# Side-chain changes in a minibinder against a FliG C-terminal domain-containing protein

The starting design was a helical minibinder of 85 residues, set against a flagellar motor switch protein FliG C-terminal domain-containing protein from unclassified Rhodospirillales. All structures and binding effects described here were computed, and none was measured.

Target sequence: MDVSVNKTGQNTYVVALGEKRAVLNDKDMKKLLRQVVETLLPDVIKLAPRPEDLPFRLKHANIVGVQTFLKSVDHAELVVFLKATEKDGPLQKKMQGAMDPASRKAMTEDLAQLAKAEQPPAMVERAFKNLTLKLNELEASGVIAYDT

Starting design: SDAERATLGTLMAKMLSTMVGSQAVEDEYNRLVAEVRRDFPDASPGAVHLKAMERFMRYAATSTGEEGRPLRAANQLIIDVARNQ

In silico complex, binder last:
């Protein structure tokens, strides 16, 4: 089947699949691209990870990817996340083990400070959400992979 | 279907290249298709394009310099549409 895509104006594209042709604007192109991506990579789209899955995903992610994740995220939100998951020993060990010694020391001190204050539920939810978005970004770009 | 996946892979590469404004995007995808065909000679056409897409995303995410800019732009566009942005 012959395929062509041509930009014919600032906001105009012509997409042809065999004998069928469609004229699309930028919005239409993004919608079509999304459908194509979802069809080719259904696991990425259909399994859009929930914030609740964050501990599981990090525990099964490659160590180099986790190191990159830890360097890429907002430190304050990471502290909130690690405090909220403090009872998950395997997670704590992996996250802190993936930090360089200076970062690990800083994290330990910041976690101790949070032990003196309650964390608002909204702050915890925001931290999980934002960390999940970053992890999704790194996974989509190929930086994060999971053990098979 | 397998034939549909191969067609969609080709469509995706042309859409990304056209939307980014750089033939380098489609050229790199096609190079990866050829690479996968060489590495997996028994793979069906749809499986080839699936593997090529996975390789494209990984390579584009780690590409650097001015030569890598169109590839990074294409990768970001895929991420943006997957997030409904």
């Amino acid at each position: 089947m012959d395929v062509s895509v041509n930009k014919t104006g600032q906001n105009t594209y012509v997409v042809a699949l065999g004998e069928k042709r469609a004229v699309l604007n930028d919005k239409d192109m993004k919608k079509l691209l999304r459908q194509v991506v979802e069809t080719l990579l259904p696991d990425v789209i259909k399994l859009a990870p929930r914030p609740e899955d964050l501990p599981f995903r990090l525990k099964h992610a490659n160590i180099v990817g986790v190191q990159t994740f830890l360097k890429s995220v907002d430190h304050a939100e990471l502290v909130v996340f690690l405090k909220a998951t403090e009872k998950d020993g395997p997670l704590q060990k992996k996250m802190q083990g993936a930090m360089d010694p200076a970062s690990r020391k800083a994290m330990t001190e910041d976690l101790a400070q949070l032990a003196k204050a309650e964390q608002p539920p909204a702050m915890v939810e925001r931290a999980f959400k934002n960390l999940t978005l970053k992890l999704n970004e790194l996974e989509a770009s190929g930086v994060i992979a999971y053990d098979t | 279907s397998d034939a549909e996946r191969a067609t969609l892979g080709t469509l995706m590469a042309k859409m990304l290249s056209t939307m980014v404004g750089s033939q380098a995007v489609e050229d790199e995808y096609n190079r990866l298709v050829a690479e996968v065909r060489r590495d997996f000679p028994d793979a069906s056409p749809g499986a080839v394009h699936l593997k090529a897409m996975e390789r494209f995303m990984r390579y584009a995410a780690t590409s650097t310099g001015e030569e890598g800019r169109p590839l990074r732009a294409a990768n970001q566009l895929i991420i943006d549409v997957a997030r409904n942005q």

Binder helix 1 lay between the target's N-terminal strands and a largely hydrophobic helical face running from target M29 to L41. Binder helices 3 and 4 covered more of that face, and the binder's tail reached target R34. Each trial made one change to the template, meaning the best design up to that point.

## Helices 3 and 4 and the strand-facing end of helix 1

Trial 1, R58K, left the modelled interaction about the same. Neither side chain at this helix 3 position made steady contact with the target, and the exchange preserved the positive charge.

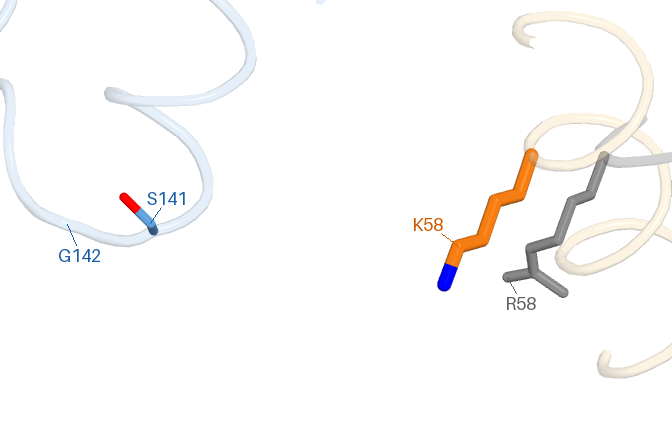
R58K near target S141 and G142, with the old side chain in gray, the new one in orange and target residues in blue. Throughout, dashed lines are the polar contacts of just the one model drawn; the discussion ignores those that don't recur across predictions.

In trial 2, I78L made no appreciable difference to predicted binding. In helix 4, isoleucine had rested against target V37, whereas leucine only grazed target L33 and V37. The pose shifted: binder M53 reached target L40 and binder A82 reached target I45, while binder M12 left target V36. These gains and losses may have balanced.

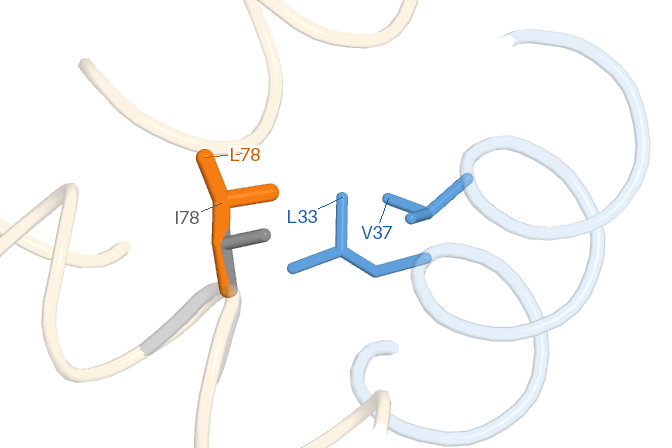
I78L with target L33 and V37, the old binder laid onto the new pose.

The modelled interaction also held level with M19L in trial 3. Leucine kept this helix 1 position's hydrophobic contacts with target Y13 and M29. Neighbouring binder T18 lost its hydrogen bond to the backbone of target V5 and its contacts with target N6 and K7, at no evident net cost.

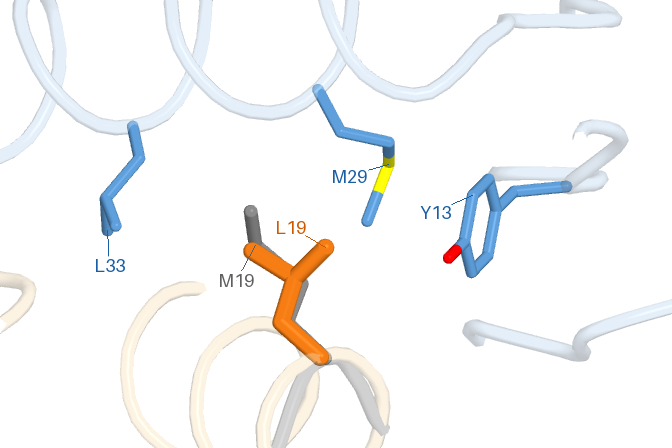
M19L with target Y13, M29 and L33.

Trial 4 introduced T18V, and predicted strength was essentially unchanged. Valine resembles threonine in shape but has no hydroxyl. It stayed against target V5, K7 and Y13, giving up the hydrogen bond and the contact with target N6. Binder M19 left target Y13, and binder I79 met target A48. The hydrogen bond thus appeared dispensable.

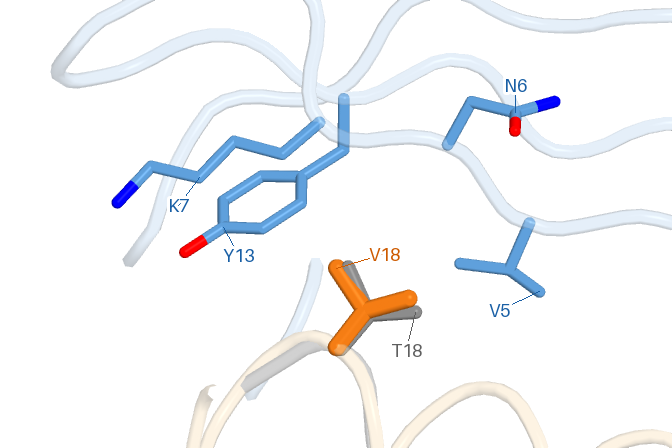
T18V with target V5, N6, K7 and Y13.

R83V, in trial 5, neither strengthened nor weakened the modelled interaction. At the end of helix 4, arginine had only brushed target L133 and E137, and valine only brushed target I45. Such marginal contact probably made the lost charge unimportant.

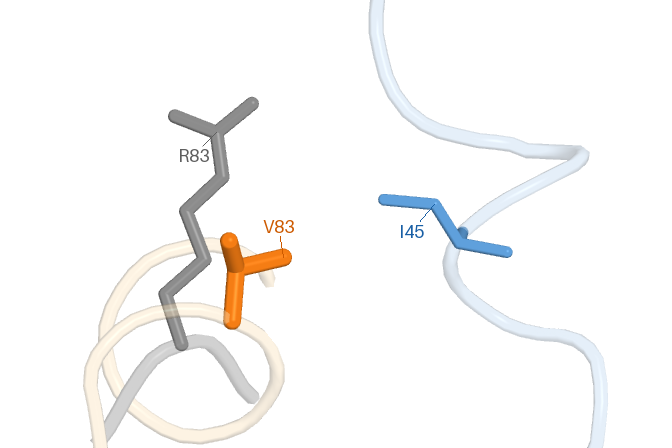
R83V with target I45.

With M15I in trial 6, computed binding stayed much as it was. The branched isoleucine occupied the same hydrophobic patch as methionine, formed by target M29, L32 and L33. The pose shifted and binder M19 gained contact with target K30, so the patch seemed able to accommodate either shape.

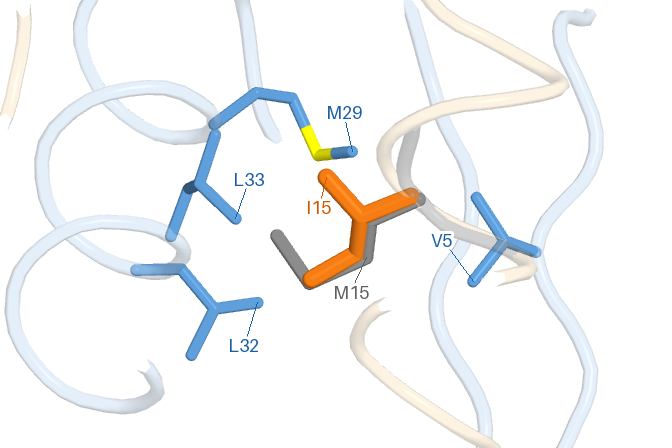
M15I with target V5, M29, L32 and L33.

In trial 7, T18F weakened the modelled interaction. Phenylalanine still touched target V5, N6, K7 and Y13 but could not form the hydrogen bond. Since valine had lacked that bond without penalty, the ring's bulk was the likelier cause. Nearby contacts also rearranged: binder M19 moved from target Y13 to K30 and L33, and binder V81 lost target K30. The starting design remained the template.

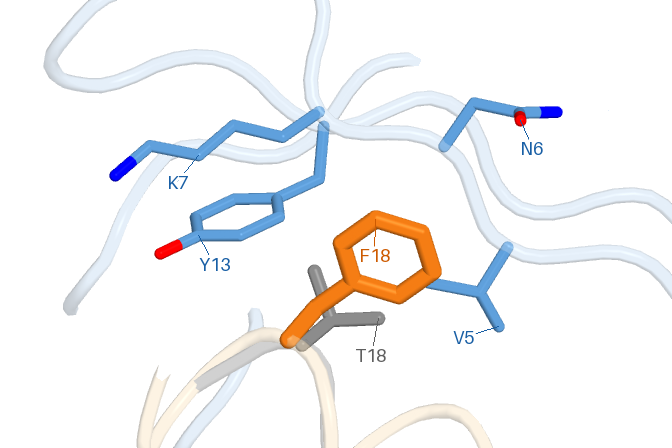
T18F with target V5, N6, K7 and Y13.

## The edges of the target's helical face

Trial 8, M57R, made the modelled interaction stronger. Methionine in helix 3 had made only glancing contact with target L41, while arginine lay against target V44. Binder L50 also gained target L40, and binder A82 gained target I45. Arginine's long aliphatic stem can cover a hydrophobic side chain while its charged tip stays in water, which may have suited this edge of the site. The change entered the template.

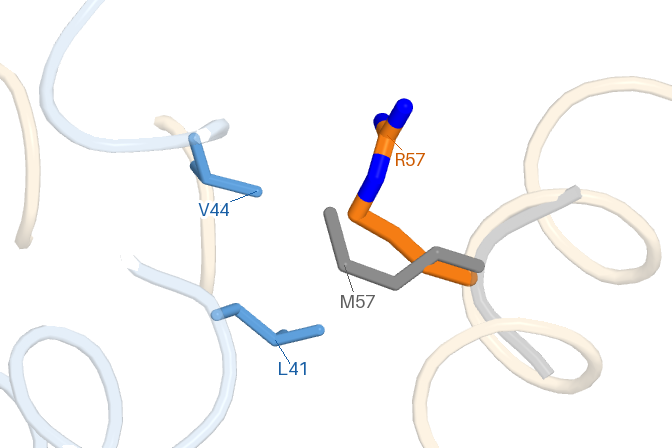
M57R with target L41 and V44.

Trial 9 repeated T18V on the new template, again with little effect on predicted binding. Valine retained target V5, K7 and Y13 without the hydrogen bond or the N6 contact, and binder M19 again left target Y13. The repeat supported the inference that compact size mattered more here than the hydroxyl.

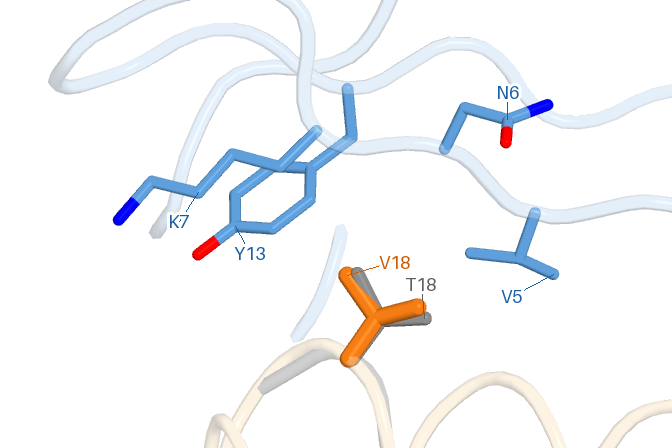
T18V in the R57-bearing binder, with target V5, N6, K7 and Y13.

The modelled interaction grew stronger with E4I in trial 10. Neither glutamate nor isoleucine, near the start of helix 1, touched the target consistently, so the contacts did not explain the gain. An indirect effect of removing a negative charge or altering the helix was possible but unproven. I4 was carried forward alongside R57.

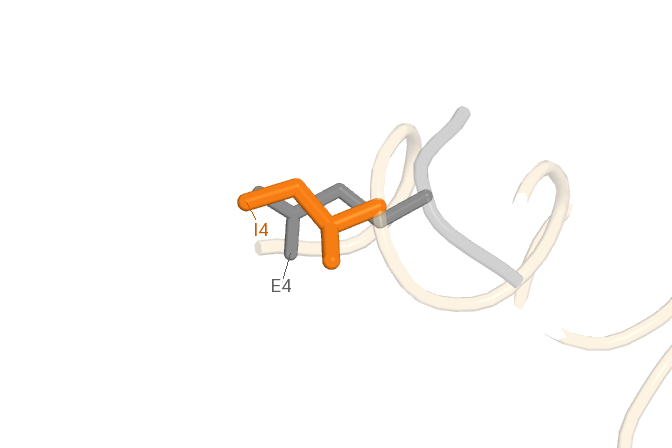
E4I, with no target residue close enough to be drawn.

In trial 11, V81I brought no real change in computed strength. Both side chains in helix 4 sat against target K30, L33 and R34, and the position kept its backbone hydrogen bond to target R34. The extra carbon was accommodated without reaching a new partner.

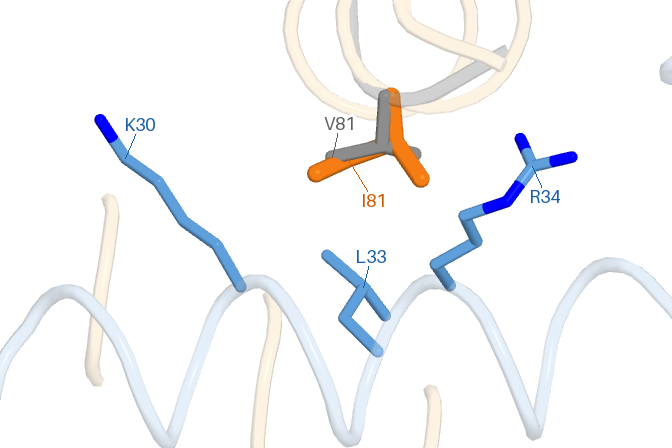
V81I with target K30, L33 and R34.

G9F, in trial 12, strengthened the modelled interaction. Glycine in helix 1 had scarcely touched target L40, and phenylalanine placed a ring against it. The gain came even though binder L8 lost target V36 and T39 and binder T10 lost target V3. Covering the leucine probably helped, and replacing glycine may also have steadied the helix. F9 joined I4 and R57 in the template.

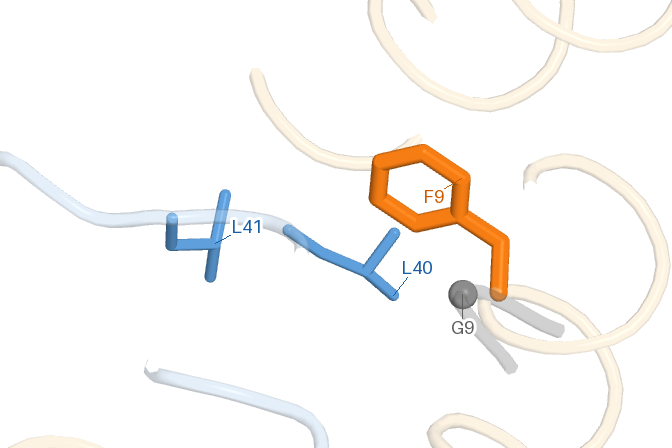
G9F with target L40 and L41.

## The binder's tail and helix 2

Trial 13, N84H, left predicted binding where it was. In this template, the tail asparagine made only slight contact with target R34. Histidine lay more fully against it, but that closer packing gave no discernible advantage.

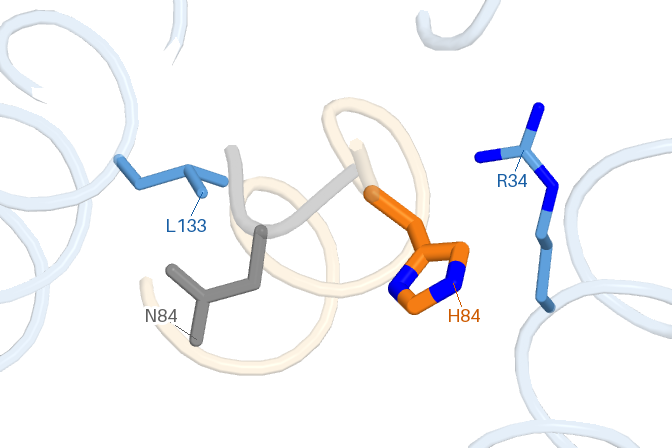
N84H with target R34 and L133.

The modelled interaction was similarly indifferent to R38K in trial 14. This helix 2 position had no lasting target contact with either residue, and its charge was conserved.

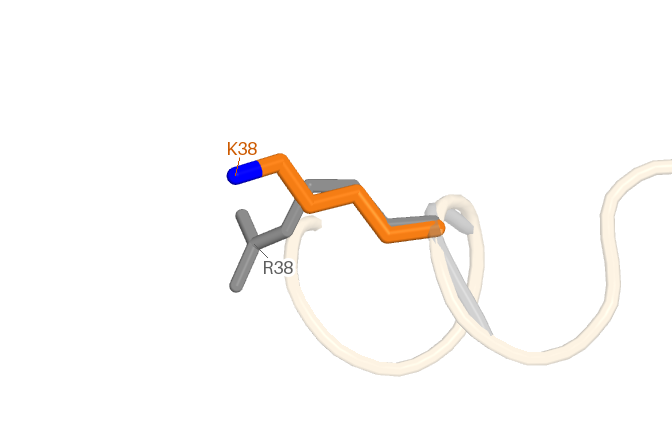
R38K, with no target residue close enough to be drawn.

In trial 15, Q85W produced about the same computed binding. The terminal glutamine had skimmed target K129, whereas tryptophan settled against target F56 and target R57. An indole ring can pair well with both aromatic and arginine side chains, but contacts from a potentially mobile chain end may have contributed little.

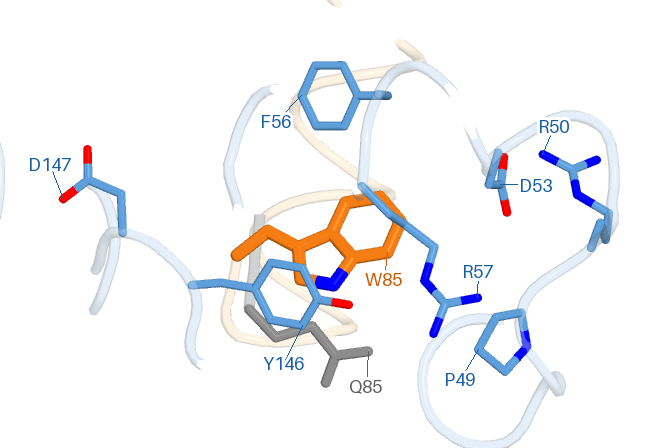
Q85W with target P49, R50, D53, F56, R57, Y146 and D147.

## The surface around target L40

Trial 16 made the change F9W, and the modelled interaction held steady. Tryptophan kept the contact with target L40 and extended to target L41. Binder T10 regained target V3, while binder R5 lost target L40. The larger ring was tolerated, but phenylalanine apparently supplied enough coverage already.

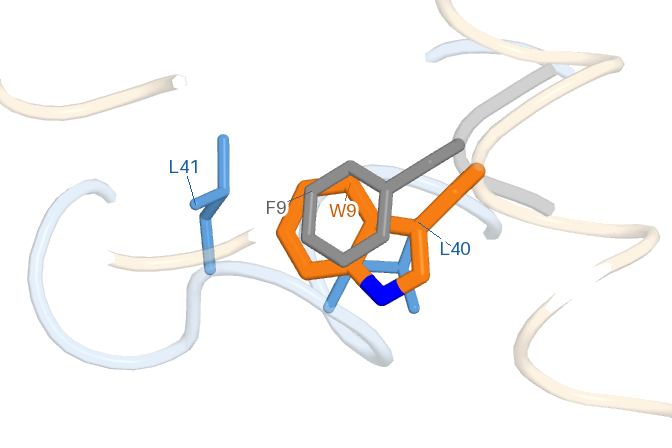
F9W with target L40 and L41.

L50M, in trial 17, had no clear effect on predicted strength. In helix 3, leucine lay at the fringe of target L40 and L41, and methionine at the fringe of L40 alone. Binder R5 again lost target L40. Exchanging hydrophobic residues at so light a contact seemed to matter little.

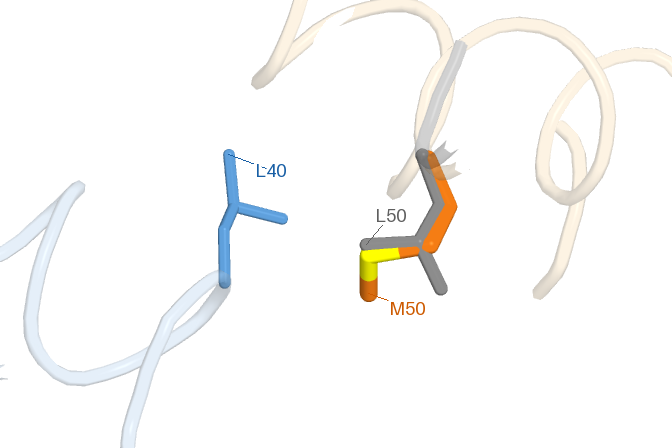
L50M with target L40.

With F9K in trial 18, the modelled interaction became weaker. Lysine still lay against target L40, but a flexible, charged side chain probably covered it less well than either aromatic ring. Binder E54 also came close to target E52, a potentially repulsive pairing. Binder T10 and L11 gained target V3 and L17, respectively. Binder R5 lost target L40, but that had occurred without penalty in the two preceding trials. The template kept F9.

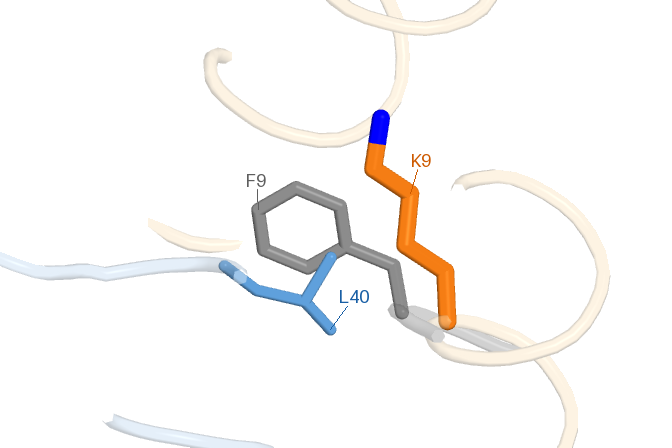
F9K with target L40.

## The resulting interface

The best design was the template from trial 12, carrying E4I, G9F and M57R. Its modelled interaction was far stronger than that of the starting design, and its interface was predicted with confidence.

Final design: SDAIRATLFTLMAKMLSTMVGSQAVEDEYNRLVAEVRRDFPDASPGAVHLKAMERFRRYAATSTGEEGRPLRAANQLIIDVARNQ

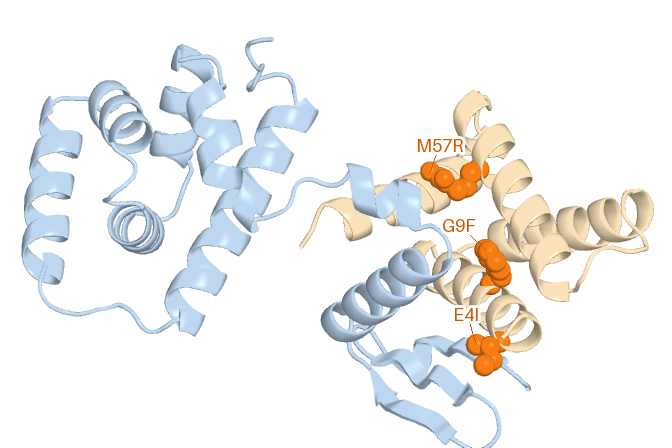
The whole final complex, with the target in pale blue, the binder in pale orange and side chains differing from the start as orange spheres.

The predictions favored broad hydrophobic coverage of the target's helical face. Binder R5, L8, F9 and M12 converged on target L40, with M12 also reaching V36 and L41 and binder M53 resting on L41. Binder M15, L16, M19, L77, I78 and V81 covered the stretch from target M29 to V37. Beyond it, binder A82 met target V44 and I45, and binder R83 met target A48 and P49. The backbones of binder V81 and A82 hydrogen-bonded to target R34, while binder L11, K14 and T18 held the strands.

At binder position 9, the predictions favored an aromatic ring, with phenylalanine and tryptophan comparable and glycine and lysine poorer. Position 18 suited compact threonine or valine, and a bulky phenylalanine was best avoided there. Positions 15, 19, 78 and 81 accepted similar hydrophobic residues without benefit, and extra packing at the tail added nothing evident. Arginine at 57 and isoleucine at 4 were also favored, although neither was among the final model's steady contacts, so the basis of their predicted benefit remained uncertain.